Editing a nanobody against a DjlA N-terminal domain protein

The target is a Flavobacteriaceae protein containing a co-chaperone DjlA N-terminal domain. Its binding site combines helices, which offer both nonpolar and polar side chains, with loops that include acidic and aromatic residues. The binder is a nanobody of 121 residues. All structures and binding outcomes here are computed, and none has been measured.

Target sequence: MSDFKTTWTQKELSAYLLLYCANVDYIESEEEVEMIRAKVDPAEYKSIHKEFEHDNDYQSIQKIQAAVERLGLSKTHIDIMIAEMKALFVADGEFDATEHALFNGIKKLLEEQ

Starting nanobody: QVQLVESGGGLVQAGGSLRLSCAASGFDFNVWRMEWYRQAPGKEREGVAGVSRNGHGTRYADSVKGRFTISRDNAKNTVYLQMNSLKPEDTAVYYCNVFLLFMLLQVPQYWGQGTQVTVSA

Residues are numbered sequentially along each chain, not by an antibody scheme. Each variant is made from, and compared with, the best design so far, called the parent.

1. The binder takes tyrosine in place of Gly50 in CDR2 and histidine in place of Leu100 in CDR3. Gly50 grazes target Tyr26, and Leu100 packs against target Tyr20. Bearing these edits, the binder is predicted to bind far less strongly, and the parent stands. No reliable pose emerges. A ring may not fit where glycine sat, or histidine may be too polar to replace leucine.

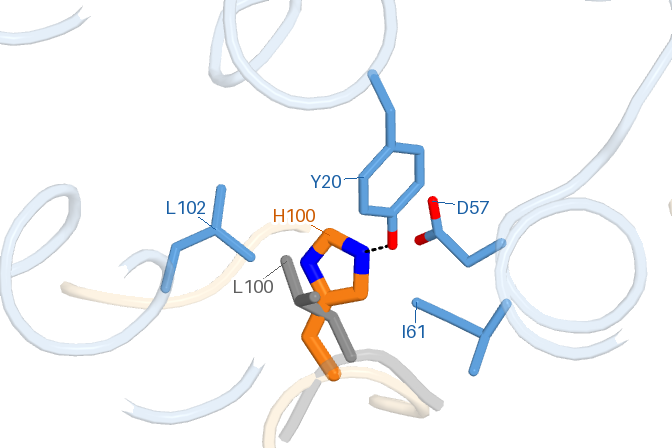
Histidine in place of binder Leu100 near target Tyr20, Asp57, Ile61 and Leu102, with the old side chain gray, the new one orange and target residues blue. Here and below, any dashes link polar atoms that lie close in one sampled model; the text goes by what most predictions agree on, which may be fewer bonds.

2. This variant has proline in place of Arg53 in CDR2 and isoleucine in place of Leu100. Arg53 forms salt bridges with target Asp25 and Asp96 and a hydrogen bond with Thr98, while Leu100 rests on target Tyr20. Set against the parent, predicted affinity comes out ahead, and both edits are kept. Pro53 only brushes target Val24, but Ile100 and binder Trp32 now pack on target Leu102 and Ala101, respectively. Nonpolar contact with this helix may outweigh the lost salt bridges, which pay a cost for shedding water.

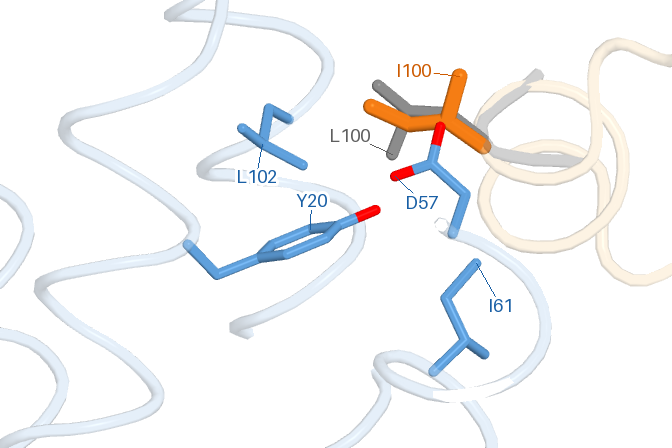
Isoleucine in place of binder Leu100, with target Tyr20, Asp57, Ile61 and Leu102.

3. Here CDR3 receives glycine in place of Phe99, alanine in place of Met103, glycine in place of Pro108 and aspartate in place of Gln109. Phe99 and Gln109 lie against target Tyr58, Gln109 also hydrogen-bonding to it. Met103 packs on target Ile61 and Leu109, and Pro108 has no steady contact. Predicted binding is enhanced, and this variant becomes the parent. Ala103 packs on target Asp57 and Ile61, and the backbone of Ile100 gains a hydrogen bond to that aspartate. Binder Glu35 trades its bond to the target's Asp57 backbone for one to Tyr26, and Pro53 meets target Thr98. The other three new residues touch little. A less bulky loop may settle closer, though no single edit can be credited.

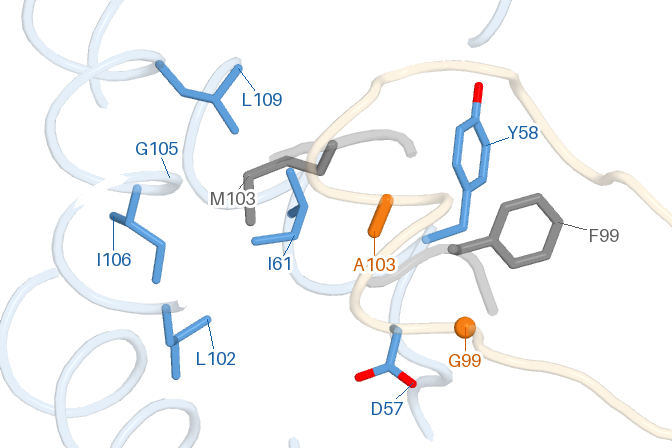
Alanine in place of binder Met103 and glycine in place of Phe99, with target Asp57, Tyr58, Ile61 and Leu102.

4. The edits are isoleucine in place of Val51, leucine in place of both Ile100 and Ala103, and proline in place of Leu105. Val51 skims target Tyr26, Ile100 contacts target Asp57 and Leu102, Ala103 contacts target Asp57 and Ile61, and Leu105 has no steady partner. The binder is predicted to bind less strongly, so the edits are dropped. In a shifted pose, Leu100 loses steady contact and Leu103 reaches target Ile61, Gly105 and Ile106. Binder Leu104 gives up target Leu102, Gly105 and Ile106, suggesting that its enlarged neighbor displaces it.

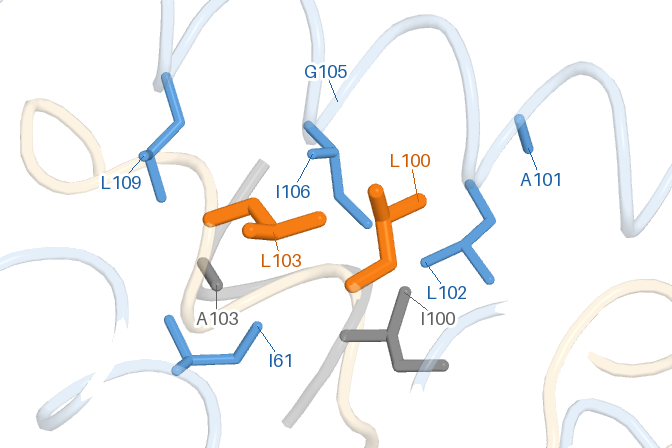
Leucine in place of binder Ala103 and Ile100, with the old binder laid onto the new pose beside target Ile61, Leu102, Gly105 and Ile106.

5. The binder takes phenylalanine in place of Val31 in CDR1 and serine in place of Gly99. Val31 packs on target Thr98 and hydrogen-bonds to it through its backbone, while Gly99 grazes target Asp57. Predicted affinity comes out far behind, and the parent is retained. Ser99 packs on target Asp57 and bonds to the Tyr58 backbone, but the pose moves. Phe31 scarcely reaches target Thr98, and binder Trp32 and Pro53 lose their contacts with that helix. The new bond apparently cannot repay these losses.

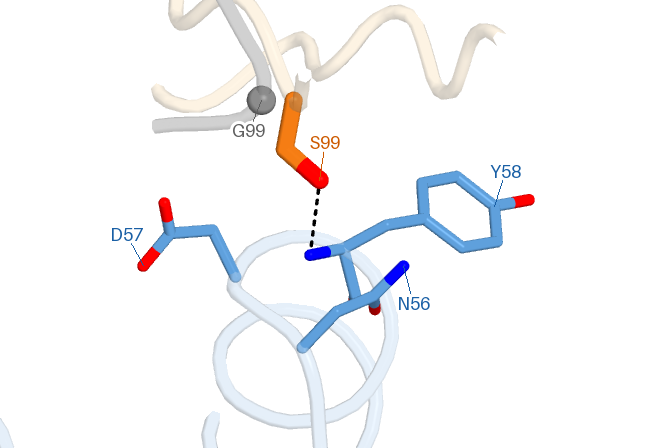
Serine in place of binder Gly99, with target Asn56, Asp57 and Tyr58.

6. Here leucine in place of Val51 and isoleucine in place of Phe102 are examined. Val51 only brushes target Tyr26, and Phe102 has no steady contact. Predicted binding is enhanced, and both edits pass into the new parent. Neither residue gains a contact, but binder Arg33 now hydrogen-bonds to target Tyr26 and binder Asp109 packs on target Tyr58. The benefit is probably indirect, perhaps through loop shape.

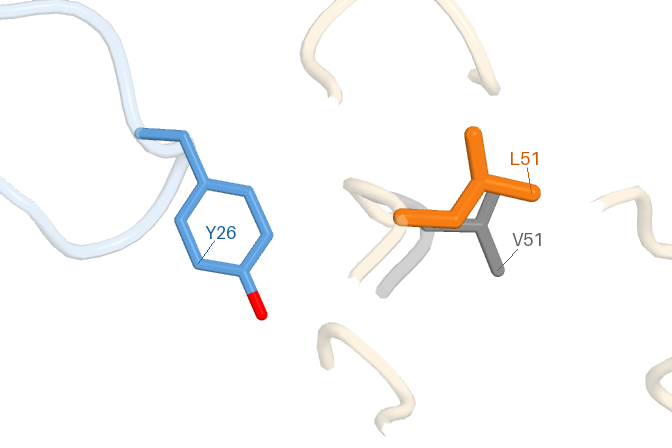
Leucine in place of binder Val51, with target Tyr26.

7. This variant has glutamine in place of Gly50 and arginine in place of Gly99. The glycines lie lightly against target Tyr26 and Asp57, respectively. The binder is predicted to bind far less strongly, and the parent stands. No dependable pose is found. Arginine could in principle pair with the aspartate, but either long side chain may lack room.

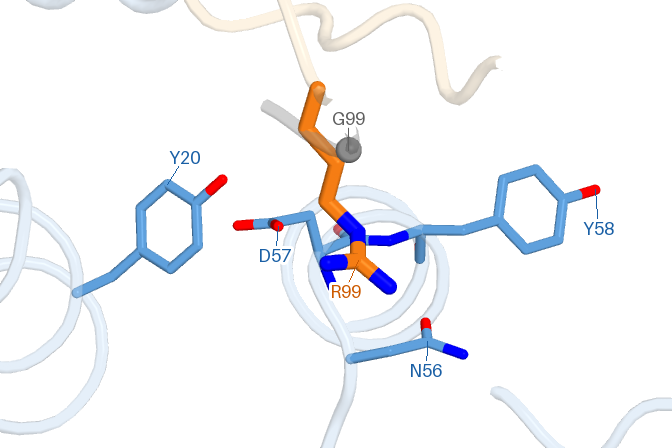
Arginine in place of binder Gly99, laid onto the parent's pose with target Tyr20, Asn56, Asp57 and Tyr58.

8. The edits are isoleucine in place of Gly50 and glutamate in place of Gly108, where the glycines graze target Tyr26 and Tyr58, respectively. Predicted affinity comes out far behind, and both edits are discarded. The pose is too uncertain to assign contacts. Aromatic, polar and aliphatic replacements of Gly50 have now fared alike, which suggests a need for space, although each came with another edit.

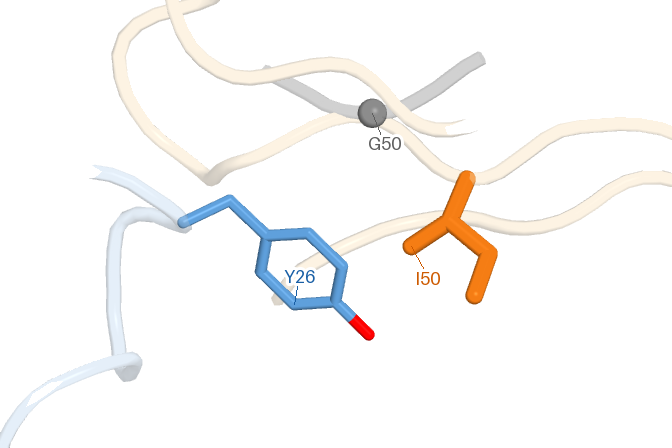
Isoleucine in place of binder Gly50, with target Tyr26.

9. Here the binder receives asparagine in place of Val31, tryptophan in place of Gly50, tyrosine in place of Leu51 and methionine in place of Ile100. Val31 bonds to target Thr98, Gly50 and Leu51 skim target Tyr26, and Ile100 packs on and bonds to target Asp57. Predicted binding is greatly diminished, leaving the parent unchanged. The pose shifts, bringing Trp50 onto target Asn56 and Met100 onto target Tyr20. Both backbone bonds disappear, and binder Ser52 and Pro53 leave target Asp25 and Thr98. The added bulk plausibly pushes CDR2 out of position.

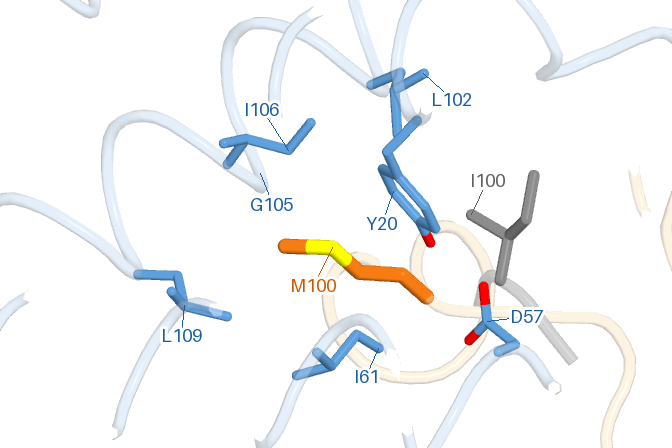
Methionine in place of binder Ile100, with target Tyr20, Asp57, Ile61 and Leu102.

10. The binder takes aspartate in place of Ser52 and methionine in place of Leu104. Ser52 packs on target Asp25, and Leu104 on target Leu102, Gly105 and Ile106. So edited, it is expected to bind far less strongly, and the parent stays. No reliable pose results. Asp52 would bring a negative charge beside the target's aspartate, and flexible methionine may fit the helix less snugly than leucine.

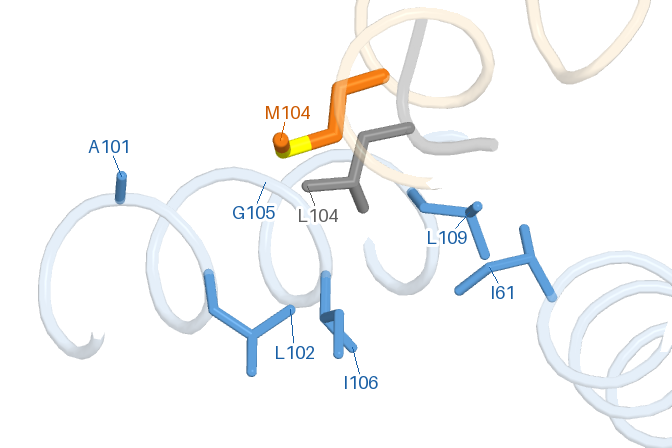
Methionine in place of binder Leu104, with target Leu102, Gly105, Ile106 and Leu109.

11. This variant has arginine in place of Ser52, alanine in place of Pro53, tyrosine in place of Leu104 and valine in place of Gly108. On the target, Ser52 meets Asp25, Pro53 meets Thr98, Leu104 covers Leu102, Gly105 and Ile106, and Gly108 brushes Tyr58. Predicted affinity comes out far behind, and the edits are set aside. No pose can be trusted. Variants with either charge at binder position 52 have now lost, so fit may matter more than charge, though the accompanying edits could be responsible.

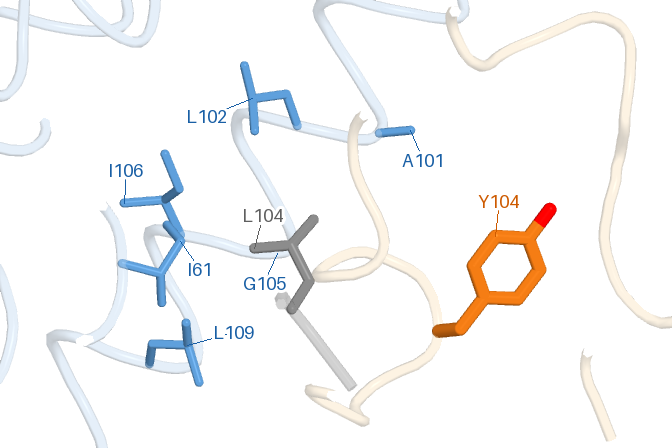
Tyrosine in place of binder Leu104, laid onto the parent's pose with target Leu102, Gly105, Ile106 and Leu109.

12. Here isoleucine in place of Leu51 and leucine in place of Ile100 are examined. Leu51 grazes target Tyr26, and Ile100 packs on and bonds to target Asp57. Predicted binding is greatly diminished, and the parent holds. Leu100 keeps both interactions and adds target Tyr20 and Leu102, while binder Arg33 loses its bond to target Tyr26 and Ala103 leaves target Asp57. The contacts do not explain so large a fall from two isomer swaps.

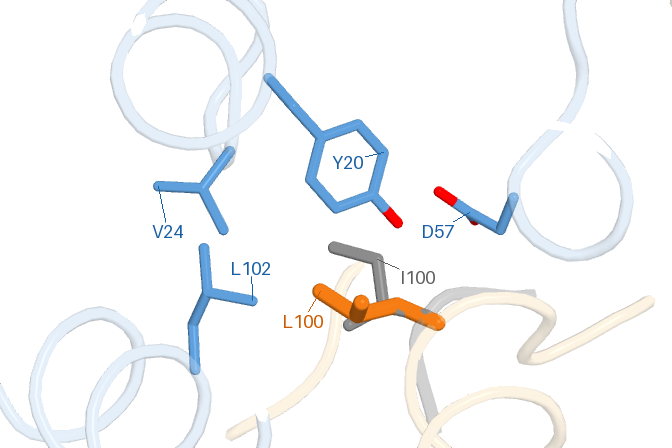
Leucine in place of binder Ile100, with target Tyr20, Val24, Asp57 and Leu102.

13. The edits are aspartate in place of Gly50, which skims target Tyr26, and alanine in place of Ser52, which packs on target Asp25. The binder is predicted to bind far less strongly, and neither edit is kept. Ala52 preserves its contact, and Asp50 packs on and hydrogen-bonds to target Tyr26. However, the pose shifts, binder Glu35 loses its own bond to that tyrosine, and Ile100 and Ala103 lose their respective bond and packing with target Asp57. One new bond seems to come at the expense of established ones.

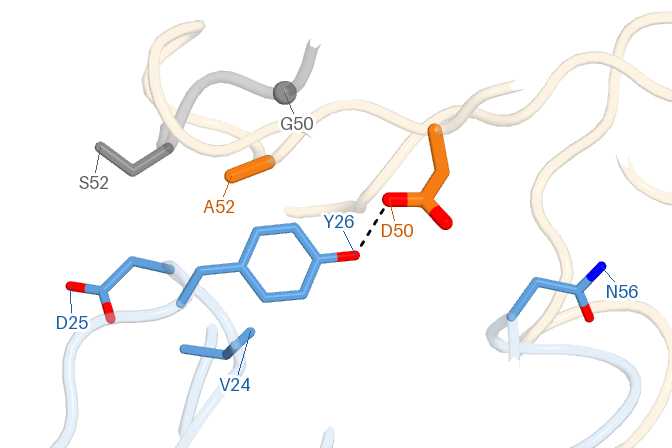
Alanine in place of binder Ser52 and aspartate in place of Gly50, with target Val24, Asp25, Tyr26 and Asn56.

14. The binder takes tyrosine in place of Ser52, phenylalanine in place of Leu104, and leucine in place of both Ile100 and Gly108. On the target, Ser52 touches Asp25, Ile100 holds Asp57, Leu104 covers Leu102, Gly105 and Ile106, and Gly108 grazes Tyr58. Predicted affinity comes out far behind, and the parent remains. In the altered pose, Tyr52 packs on target Val24, Asp25, Asp96 and Thr98 and bonds to Asp96. Phe104 moves to target Lys108, and neither new leucine has a steady contact. Gains in CDR2 apparently fail to offset the loosening of CDR3.

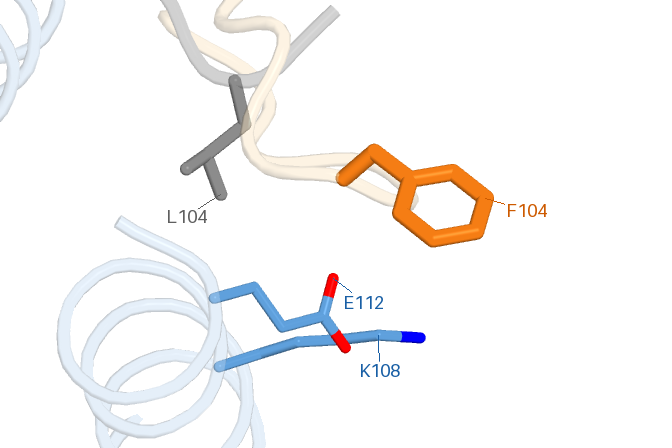
Phenylalanine in place of binder Leu104, with the old binder laid onto the new pose beside target Lys108 and Glu112.

15. Here tyrosine in place of both Ser52 and Leu104 is examined. Ser52 rests on target Asp25, and Leu104 on target Leu102, Gly105 and Ile106. Predicted binding is greatly diminished, so the edits are dropped. Tyr52 makes the same contacts as in the previous variant, and again binder Pro53 leaves target Thr98 and Arg33 loses its bond to target Tyr26. Tyr104 only brushes target Ala101. The shallow surface around the target's glycine seems to suit leucine better than a ring.

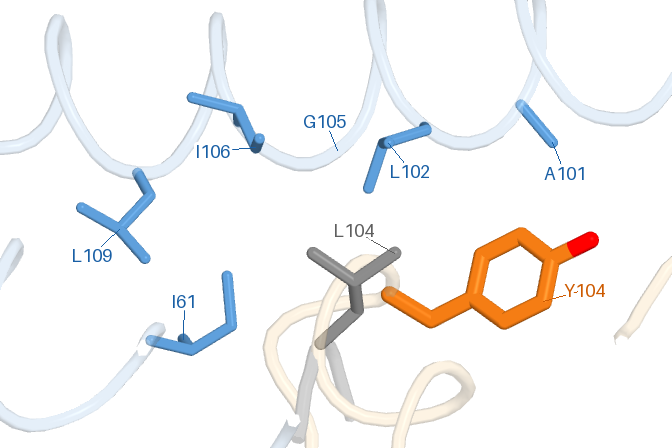
Tyrosine in place of binder Leu104, with target Ala101, Leu102, Gly105 and Ile106.

16. This variant has serine in place of Val31, whose backbone bonds to target Thr98, and leucine in place of Asp109, which packs on target Tyr58. The binder is predicted to bind far less strongly, and the parent stands. Leu109 keeps its contact, but the pose shifts and Ser31 loses the bond. Binder Glu35 swings from target Tyr26 back to Asp57, and Ile100 loses its bond to that aspartate. The bond to target Thr98 has vanished in every variant replacing Val31, so valine may help position the backbone.

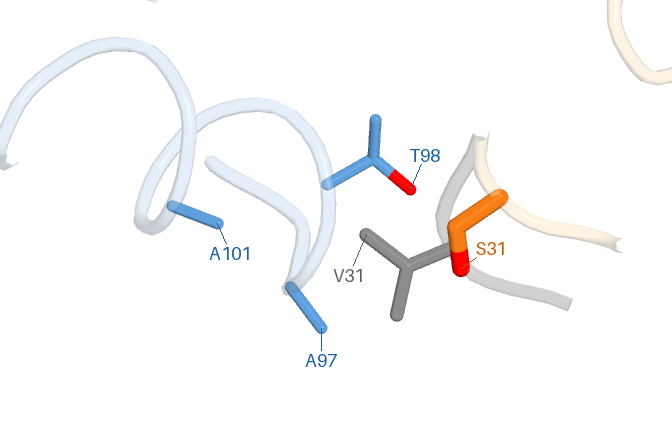
Serine in place of binder Val31, with target Ala97, Thr98 and Ala101.

The best design is variant 6, which also carries the edits of variants 2 and 3. Its modelled interface is confident, and it is predicted to bind far more strongly than the starting nanobody.

Final nanobody: QVQLVESGGGLVQAGGSLRLSCAASGFDFNVWRMEWYRQAPGKEREGVAGLSPNGHGTRYADSVKGRFTISRDNAKNTVYLQMNSLKPEDTAVYYCNVGILIALLQVGDYWGQGTQVTVSA

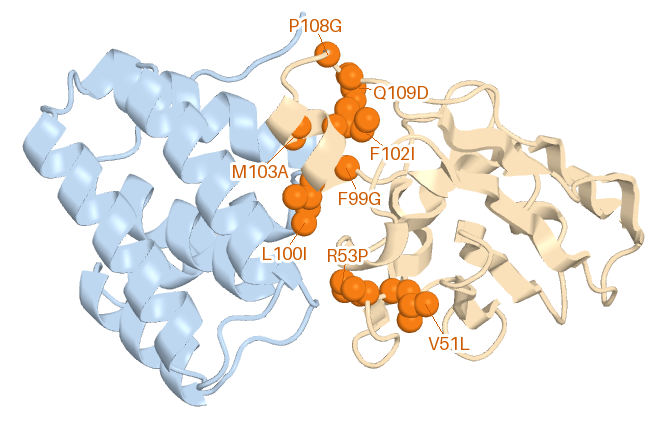
The final complex, with the target pale blue, the binder pale orange and side chains that differ from the start as orange spheres.

For this target, the predictions favor compact nonpolar side chains against the helices. Binder Leu104 covers target Leu102, Gly105 and Ile106, Trp32 covers target Ala101 and Leu102, and Ala103 meets target Ile61. Val31 and Pro53 sit at target Thr98, and Ile100 at target Asp57, with Val31 and Ile100 supplying backbone hydrogen bonds. The polar part of the site is met by binder Arg33, which forms a salt bridge with target Asp57 and joins Glu35 in bonding to target Tyr26. Neither of these two was edited, and Glu35 remains close to the like charge of target Asp57.

The predictions also favor glycine at binder positions 50, 99 and 108, leucine at 51 and serine at 52. They weigh against added bulk at these positions or at 103, against aromatic rings at 104, and against replacing Val31 or Ile100. Because the edits always came in groups, these preferences are inferred from patterns. The broadest is that a new contact is of little predicted value when it costs the binder its hold elsewhere.